Student: How does a binder grip a site that mixes acidic side chains, nonpolar patches and exposed backbone, each needing a different kind of partner? The target is a Dabb family protein from Actinomycetes, and the binder is a nanobody.

Target sequence: MFHHIMRFSLQDGLTVAERDEVCRQIRSLVDLPMVISSSVCQDLGNPANGFSHTAIVLFEGSADYLSYLTDPDHAVIIDFVIPRWKKAMFCDASDEFDPTLYDRIRKTISEMASTPKIIEHIAAITA

Starting nanobody: QVQLQESGGGLVQPGGSLRLSCAASGTNLALGRTGWYRQAPGKERELVASISSNGKAYYAESVEGRFTISRDNVKNTLYLQMNSLKPEDTAMYYCRDLLTESWGQGTQVTVSS

The two are predicted to dock like this:
Amino acid sequence: MFHHIMRFSLQDGLTVAERDEVCRQIRSLVDLPMVISSSVCQDLGNPANGFSHTAIVLFEGSADYLSYLTDPDHAVIIDFVIPRWKKAMFCDASDEFDPTLYDRIRKTISEMASTPKIIEHIAAITA
Amino acid sequence: QVQLQESGGGLVQPGGSLRLSCAASGTNLALGRTGWYRQAPGKERELVASISSNGKAYYAESVEGRFTISRDNVKNTLYLQMNSLKPEDTAMYYCRDLLTESWGQGTQVTVSS
Repeated sequence: MFHHIMRFSLQDGLTVAERDEVCRQIRSLVDLPMVISSSVCQDLGNPANGFSHTAIVLFEGSADYLSYLTDPDHAVIIDFVIPRWKKAMFCDASDEFDPTLYDRIRKTISEMASTPKIIEHIAAITA
Repeated sequence: QVQLQESGGGLVQPGGSLRLSCAASGTNLALGRTGWYRQAPGKERELVASISSNGKAYYAESVEGRFTISRDNVKNTLYLQMNSLKPEDTAMYYCRDLLTESWGQGTQVTVSS
């Protein structure tokens, strides 16, 4: 089981409809064949941390997550979602305990189909 | 306790049809991805079809157009309609709930003349 956990807040000035669409897009990741489930919920961590939402995307294993990172349909979704995030924290967890996995994930992220501007924005908003 | 119970396997001639069922208890199949896998003698277990929580189906290339996966959320039951069966489809068929990492015991499908 590979857990892709994201805590985030949304850009100021989004309408209710725009906020709802961000959540629907994240939930639609479940339609990718390597995804077990995708959820978006209220973040109930300390409010001082500045997150409003928690998303969890589940995969059977790390190979599925690596395939997901370079999937073109994933890229379309994150190209919509990421510009609408203000602050984010990523917490990936695997029950494999593979010491090579972190470096393989970082390498695979550099191969994502998303535009360089989206990748730069991810870095800019990440805590 | 998660339990997955397959049924509907059997002996069928080439070109025939079977419908497999997987009744689930201790889990809600609609919460995550569920699927059918098969294992032929001497081969590794392989994905046949899966269905997302939204009902979107995915098929292995070897069965696309011949097999249909579906889920009845009221009965908490996963189905596999298998049409135009070939001898190559002979295998033990397993139901899987990926969210709970659960397998059924399997049901045998044998396609021979």

Tutor: Every structure we discuss is computed rather than measured, as is every gain, loss or lack of change. Numbering runs sequentially along each chain, without an antibody scheme. In the starting model, binder R33 in CDR1 hydrogen-bonds to the backbone of target V30, L32, P33 and V35. It also rests against target P33 and I36, and pairs its own backbone with that of I36. CDR2 meets target D31 and P33, while CDR3 faces target M1, I36, E60 and D95. Each trial mutates the best nanobody so far, the parent, and is judged against it.

Student: Binder K56 in CDR2 lies against target D31. Should I expect K56H to boost binding?

Tutor: No, expect a steep decline. The mutant has no reliable modelled placement on the target. Histidine is shorter than lysine and mostly uncharged, so it may be a poorer neighbour for an aspartate.

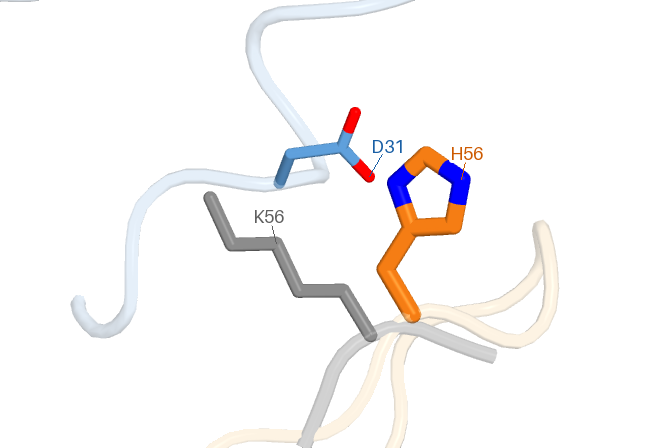
Binder K56H beside target D31, with the old side chain gray, the new one orange and target residues blue. Throughout, dashed lines are the polar contacts of just the one model drawn; the text follows the consensus of the predictions, so the two can differ.

Student: Binder Y58 in CDR2 leans on target P33. Tighter or looser binding after Y58H?

Tutor: Neither, really, in the prediction. Histidine keeps that contact and adds a hydrogen bond to the backbone of target D31, while binder E101 no longer sits close to the like charge of target D95. Those apparent benefits don't explain the flat result. The parent keeps Y58.

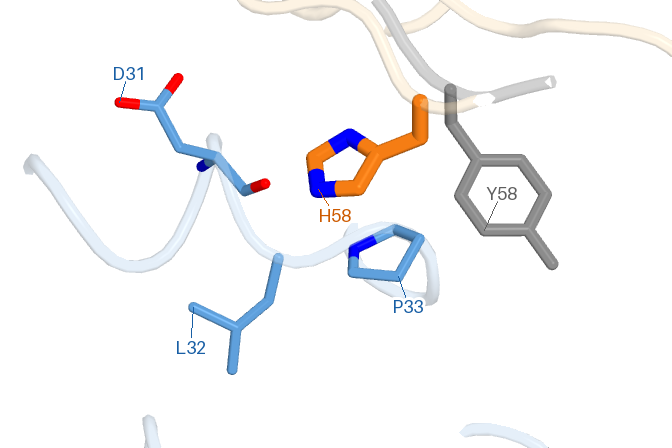
Binder Y58H with target D31, L32 and P33.

Student: Binder N54 in CDR2 hydrogen-bonds to target D31. Good or bad for binding: N54L?

Tutor: Neither good nor bad, as modelled. Leucine gives up the hydrogen bond and settles against target V30 and D31. Binder S52 also gains packing with D31, and binder E101 again loses its close approach to target D95. The new packing may simply offset the lost bond, and N54 stays.

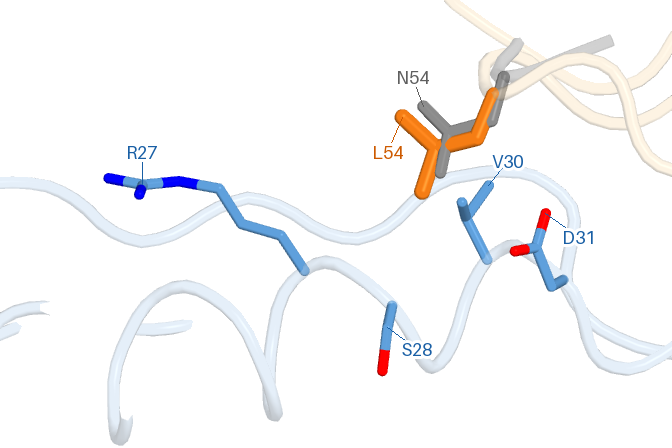
Binder N54L with target R27, S28, V30 and D31.

Student: Binder E101 in CDR3 touches target M1 and sits near target D95. Should I expect E101R to boost binding?

Tutor: Yes, a boost is predicted. Arginine keeps the M1 contact and forms a salt bridge with D95. The likely reason is that repulsion between two acids becomes attraction, with the packing preserved. E101R joins the parent.

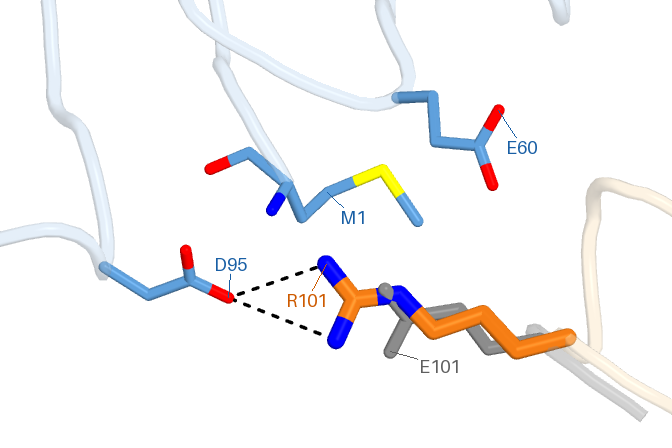
Binder E101R with target M1, E60 and D95.

Student: Binder S50 in CDR2 has no consistent contact with the target. Tighter or looser after S50N?

Tutor: Much looser, by prediction, and the model finds no dependable arrangement for the pair. The contacts offer no explanation, though a larger side chain might disturb neighbouring binder residues. S50 stays.

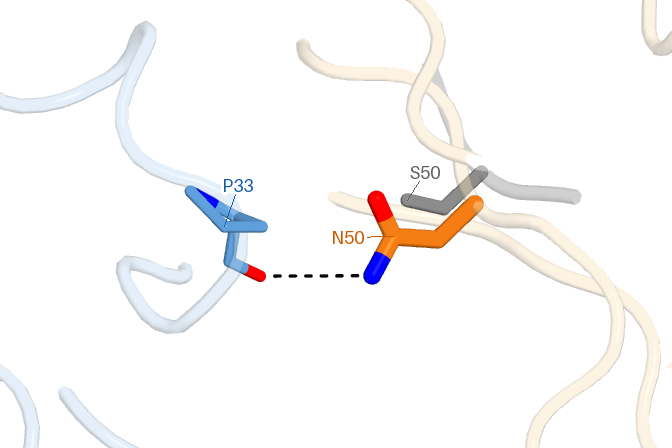
Binder S50N with target P33.

Student: Back to binder N54 and its hydrogen bond to target D31. Is N54V good or bad for binding?

Tutor: Very bad, the model predicts, and how this mutant would dock is uncertain. Losing the hydrogen bond is unlikely to be the whole reason, since leucine loses it harmlessly in the earlier parent. Valine branches right beside the backbone, which may suit this loop's shape less well than either asparagine or leucine.

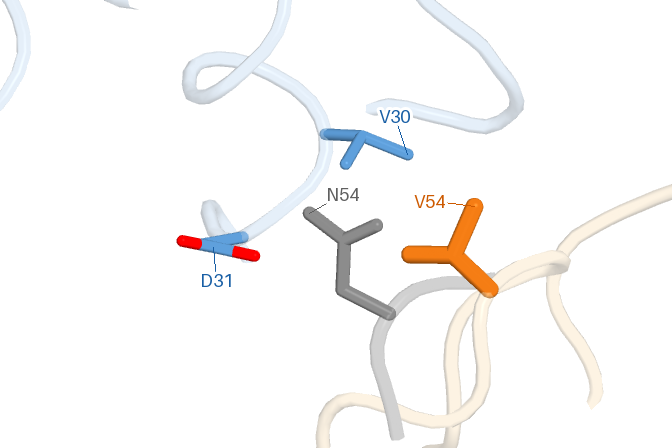
Binder N54V with target V30 and D31.

Student: With R101 in the parent, binder K56 still rests on target D31. Should I expect K56H to boost binding in this setting?

Tutor: No, expect another large decline, again without a trustworthy bound structure. The improvement in CDR3 apparently cannot make up for whatever lysine supplies in CDR2, so K56 stays.

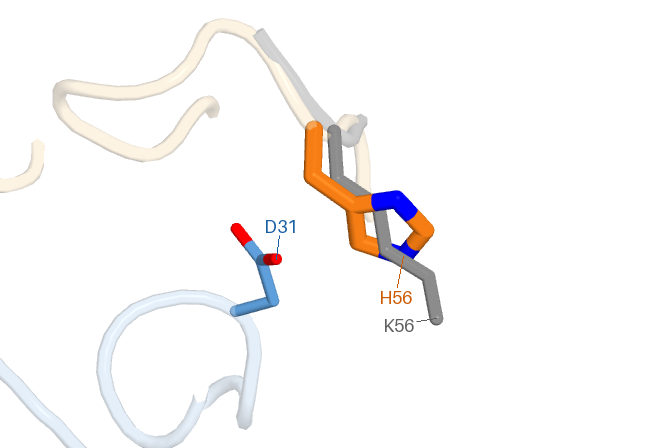
Binder K56H beside target D31.

Student: Binder S52 in CDR2 also hydrogen-bonds to target D31. Tighter or looser after S52W?

Tutor: Far looser is the prediction, and no convincing complex emerges. Serine can make its bond in very little space. Tryptophan removes that hydroxyl, and its double ring probably crowds the target around D31.

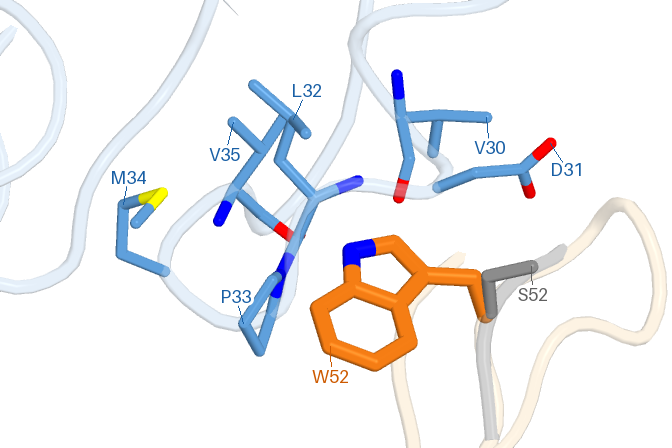
Binder S52W laid onto the parent's pose, with target V30, D31, L32, P33, M34 and V35.

Student: Binder L98 in CDR3 sits against target I36. Good or bad for binding: L98I?

Tutor: Bad, as computed. Isoleucine still touches I36 and also reaches target E60, so the contacts don't readily explain the loss. Perhaps moving the branch nearer the backbone makes the fit less comfortable, even though size and greasiness are about the same. The parent keeps L98.

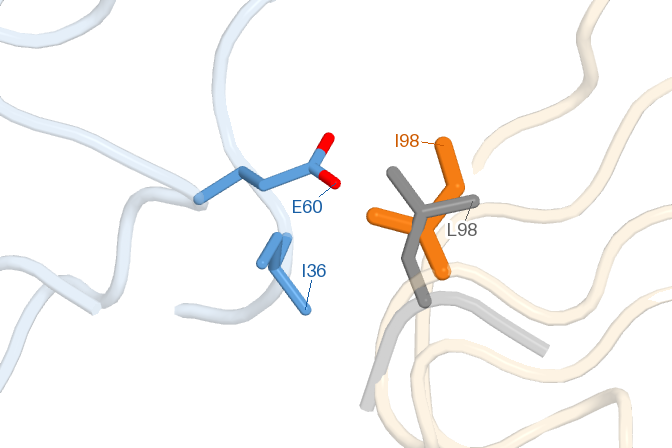
Binder L98I with target I36 and E60.

Student: Binder S53 in CDR2 only grazes target V30. Should I expect S53V to boost binding?

Tutor: Yes, a boost is expected. Valine makes real contact with V30. It probably helps by covering a nonpolar side chain with a nonpolar partner, shielding both from water in a way that small, polar serine cannot. The parent now carries S53V+E101R.

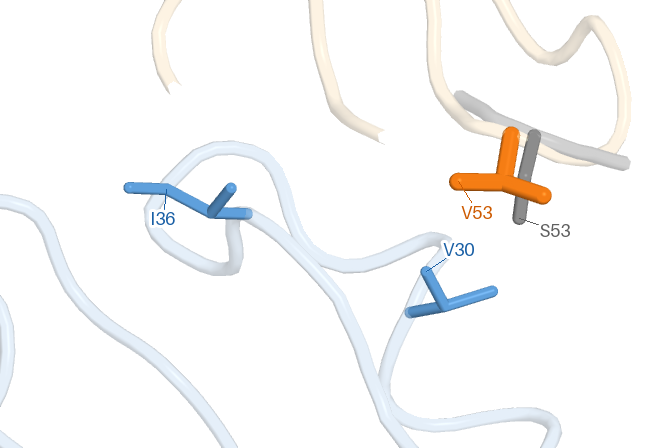
Binder S53V with target V30 and I36.

Student: In this parent, binder S52 both hydrogen-bonds to target D31 and nestles against it. Tighter or looser after S52P?

Tutor: Much looser in the model, which cannot place the mutant with any confidence. Proline is compact, so bulk may not be the only hazard here. It has no hydroxyl to offer D31, and its ring restricts the backbone, possibly reshaping CDR2.

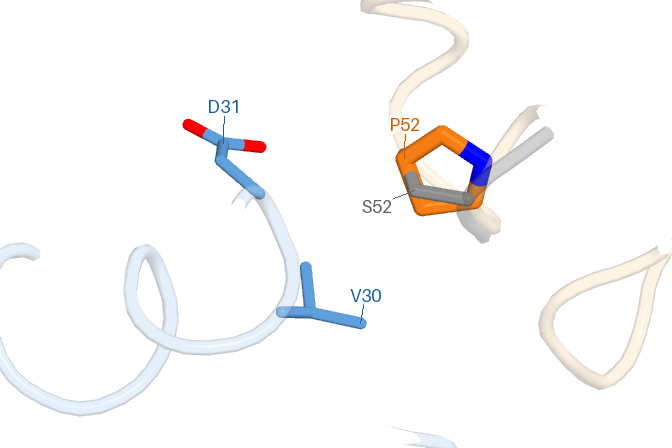
Binder S52P with target V30 and D31.

Student: Binder S50 still makes no lasting target contact. With binder V53 now present, is S50N good or bad?

Tutor: Very bad for predicted binding. This time asparagine does form a hydrogen bond, to the backbone of target P33, which leaves the loss unexplained by contacts. Fitting the amide in and stripping away its water may cost more than the bond repays. S50 stays.

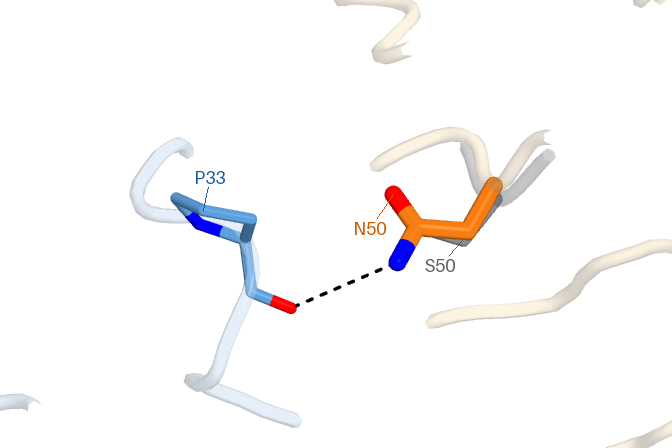
Binder S50N near target P33.

Student: Binder L98 is still against target I36. Should I expect L98K to boost binding?

Tutor: No, expect little change. Lysine touches target I36 and E60 and makes salt bridges with target E60 and D64, while binder R101 gains contact with E60. However, binder R33 loses both its packing and its backbone pairing with I36. The gains and losses plausibly cancel, so it pays to look beyond the mutated residue. The parent is unchanged.

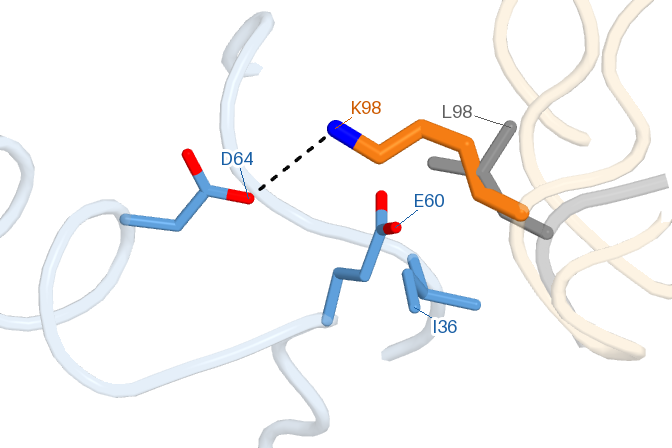
Binder L98K with target I36, E60 and D64.

Student: Binder R96 in CDR3 forms a salt bridge with target E60. Tighter or looser after R96K?

Tutor: Tighter, according to the prediction. Lysine makes the same salt bridge, so the contacts don't reveal why. Its smaller charged tip may fit more easily than arginine's broad, flat one. The parent becomes S53V+R96K+E101R.

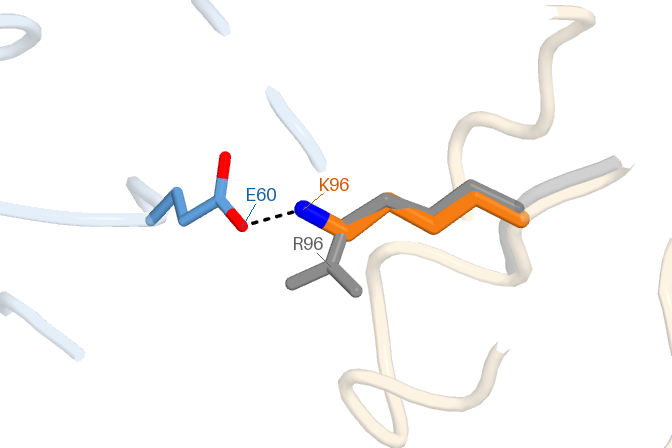
Binder R96K with target E60.

Student: Binder G32 in CDR1 just brushes target I36. Good or bad for binding: G32P?

Tutor: Very bad, as predicted, with no credible docked arrangement. Glycine allows backbone angles that proline forbids. Since the next binder residue is R33, a distorted loop could spoil its hold on the target backbone. G32 stays.

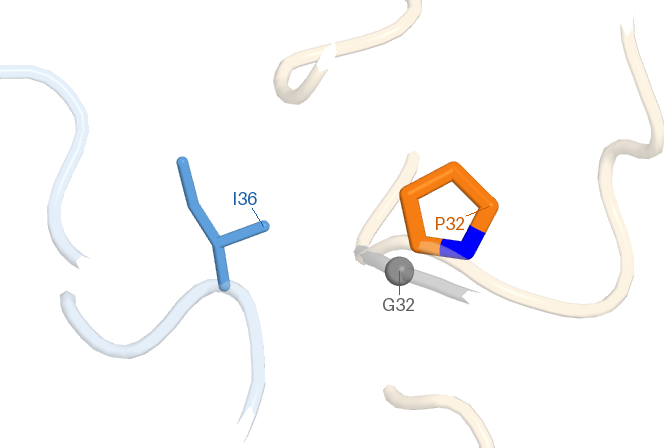
Binder G32P with target I36.

Student: Binder V53 rests against target V30. Should I expect the reversal, V53S, to boost binding?

Tutor: No, expect a decline. Serine once more makes only glancing contact with V30. That supports the inference that valine's nonpolar packing is useful, with or without R96K, and the parent keeps V53.

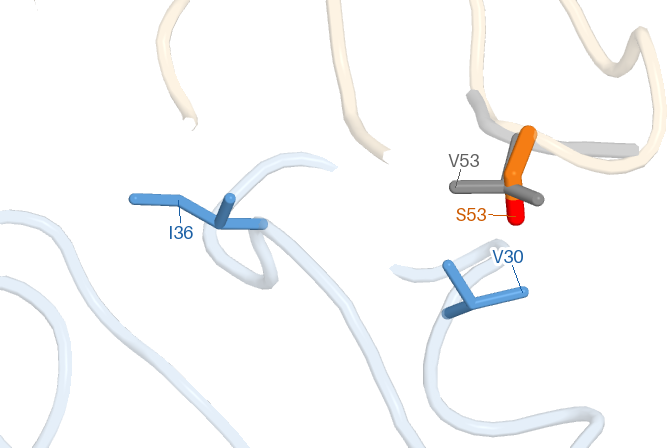
Binder V53S with target V30 and I36.

Student: Binder S52 retains its hydrogen bond to target D31. Tighter or looser after S52L?

Tutor: Far looser, as computed, and the bound geometry is left in doubt. Leucine is larger than serine and its side chain cannot hydrogen-bond. Taken with tryptophan and proline, it suggests that this position needs serine's small size, its hydroxyl, or both.

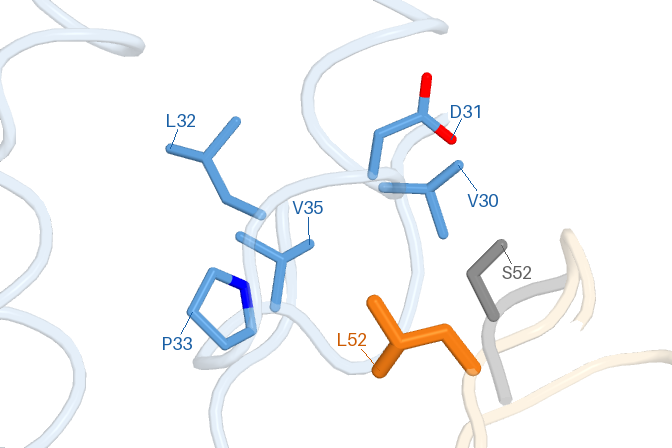
Binder S52L with target V30, D31, L32, P33 and V35.

Student: And where binder V53 meets target V30, is V53F good or bad for binding?

Tutor: Very bad in the prediction, which gives no well-defined complex. Phenylalanine is nonpolar too, but its ring probably needs more room than there is. Serine seems to underfill this spot and phenylalanine to overfill it, so valine stays.

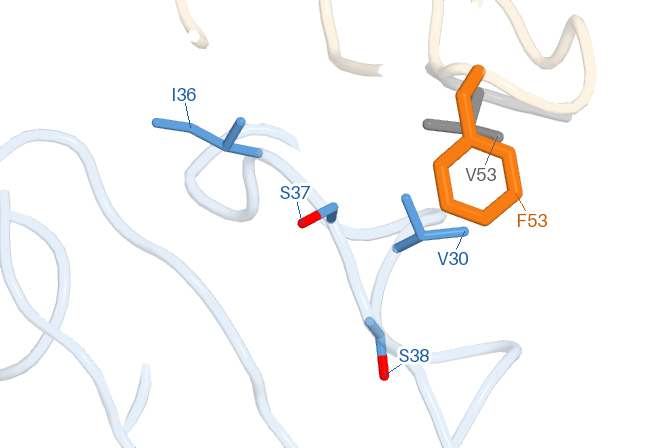
Binder V53F with target V30, I36, S37 and S38.

Student: Which design comes out best overall?

Tutor: The one carrying S53V+R96K+E101R. Its predicted binding is far better than the starting nanobody's, and its interface is modelled with confidence, though whether it really binds is unknown.

Final nanobody: QVQLQESGGGLVQPGGSLRLSCAASGTNLALGRTGWYRQAPGKERELVASISVNGKAYYAESVEGRFTISRDNVKNTLYLQMNSLKPEDTAMYYCKDLLTRSWGQGTQVTVSS

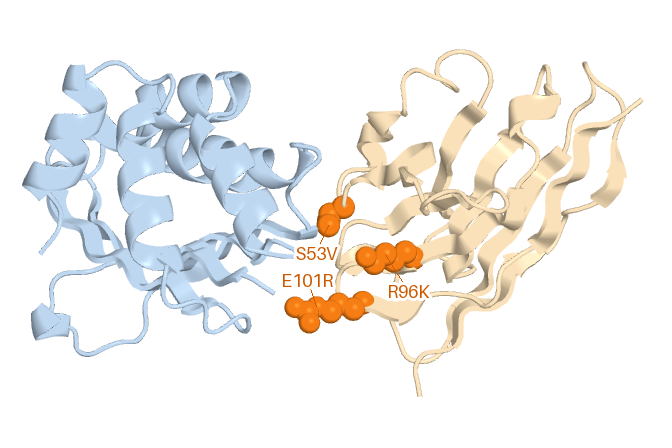
The whole final complex, with the target pale blue, the binder pale orange and the side chains that differ from the start as orange spheres.

Student: So what does this target want from a binder?

Tutor: The predictions favor positive side chains in CDR3 facing the target's acids, with binder K96 at target E60 and binder R101 at target D95. They also favor nonpolar side chains of moderate size, with binder V53 on target V30 and binder L98 and L99 on target I36. Binder R33 holds the exposed target backbone in the model, although no trial mutates it or L99.

Around target D31, the predictions favor keeping binder S52 small and hydrogen-bonding, and binder K56 long and positive. There is some freedom nearby: binder position 54 accepts asparagine or leucine, and position 58 accepts tyrosine or histidine against target P33.

In the binder, they disfavor bulky side chains at 52 and 53, proline at 32 and 52, branching next to the backbone at 54 and 98, asparagine at 50 and histidine at 56. An extra hydrogen bond or salt bridge is no guarantee of a predicted gain, particularly when it comes at the cost of binder R33's grip on target I36.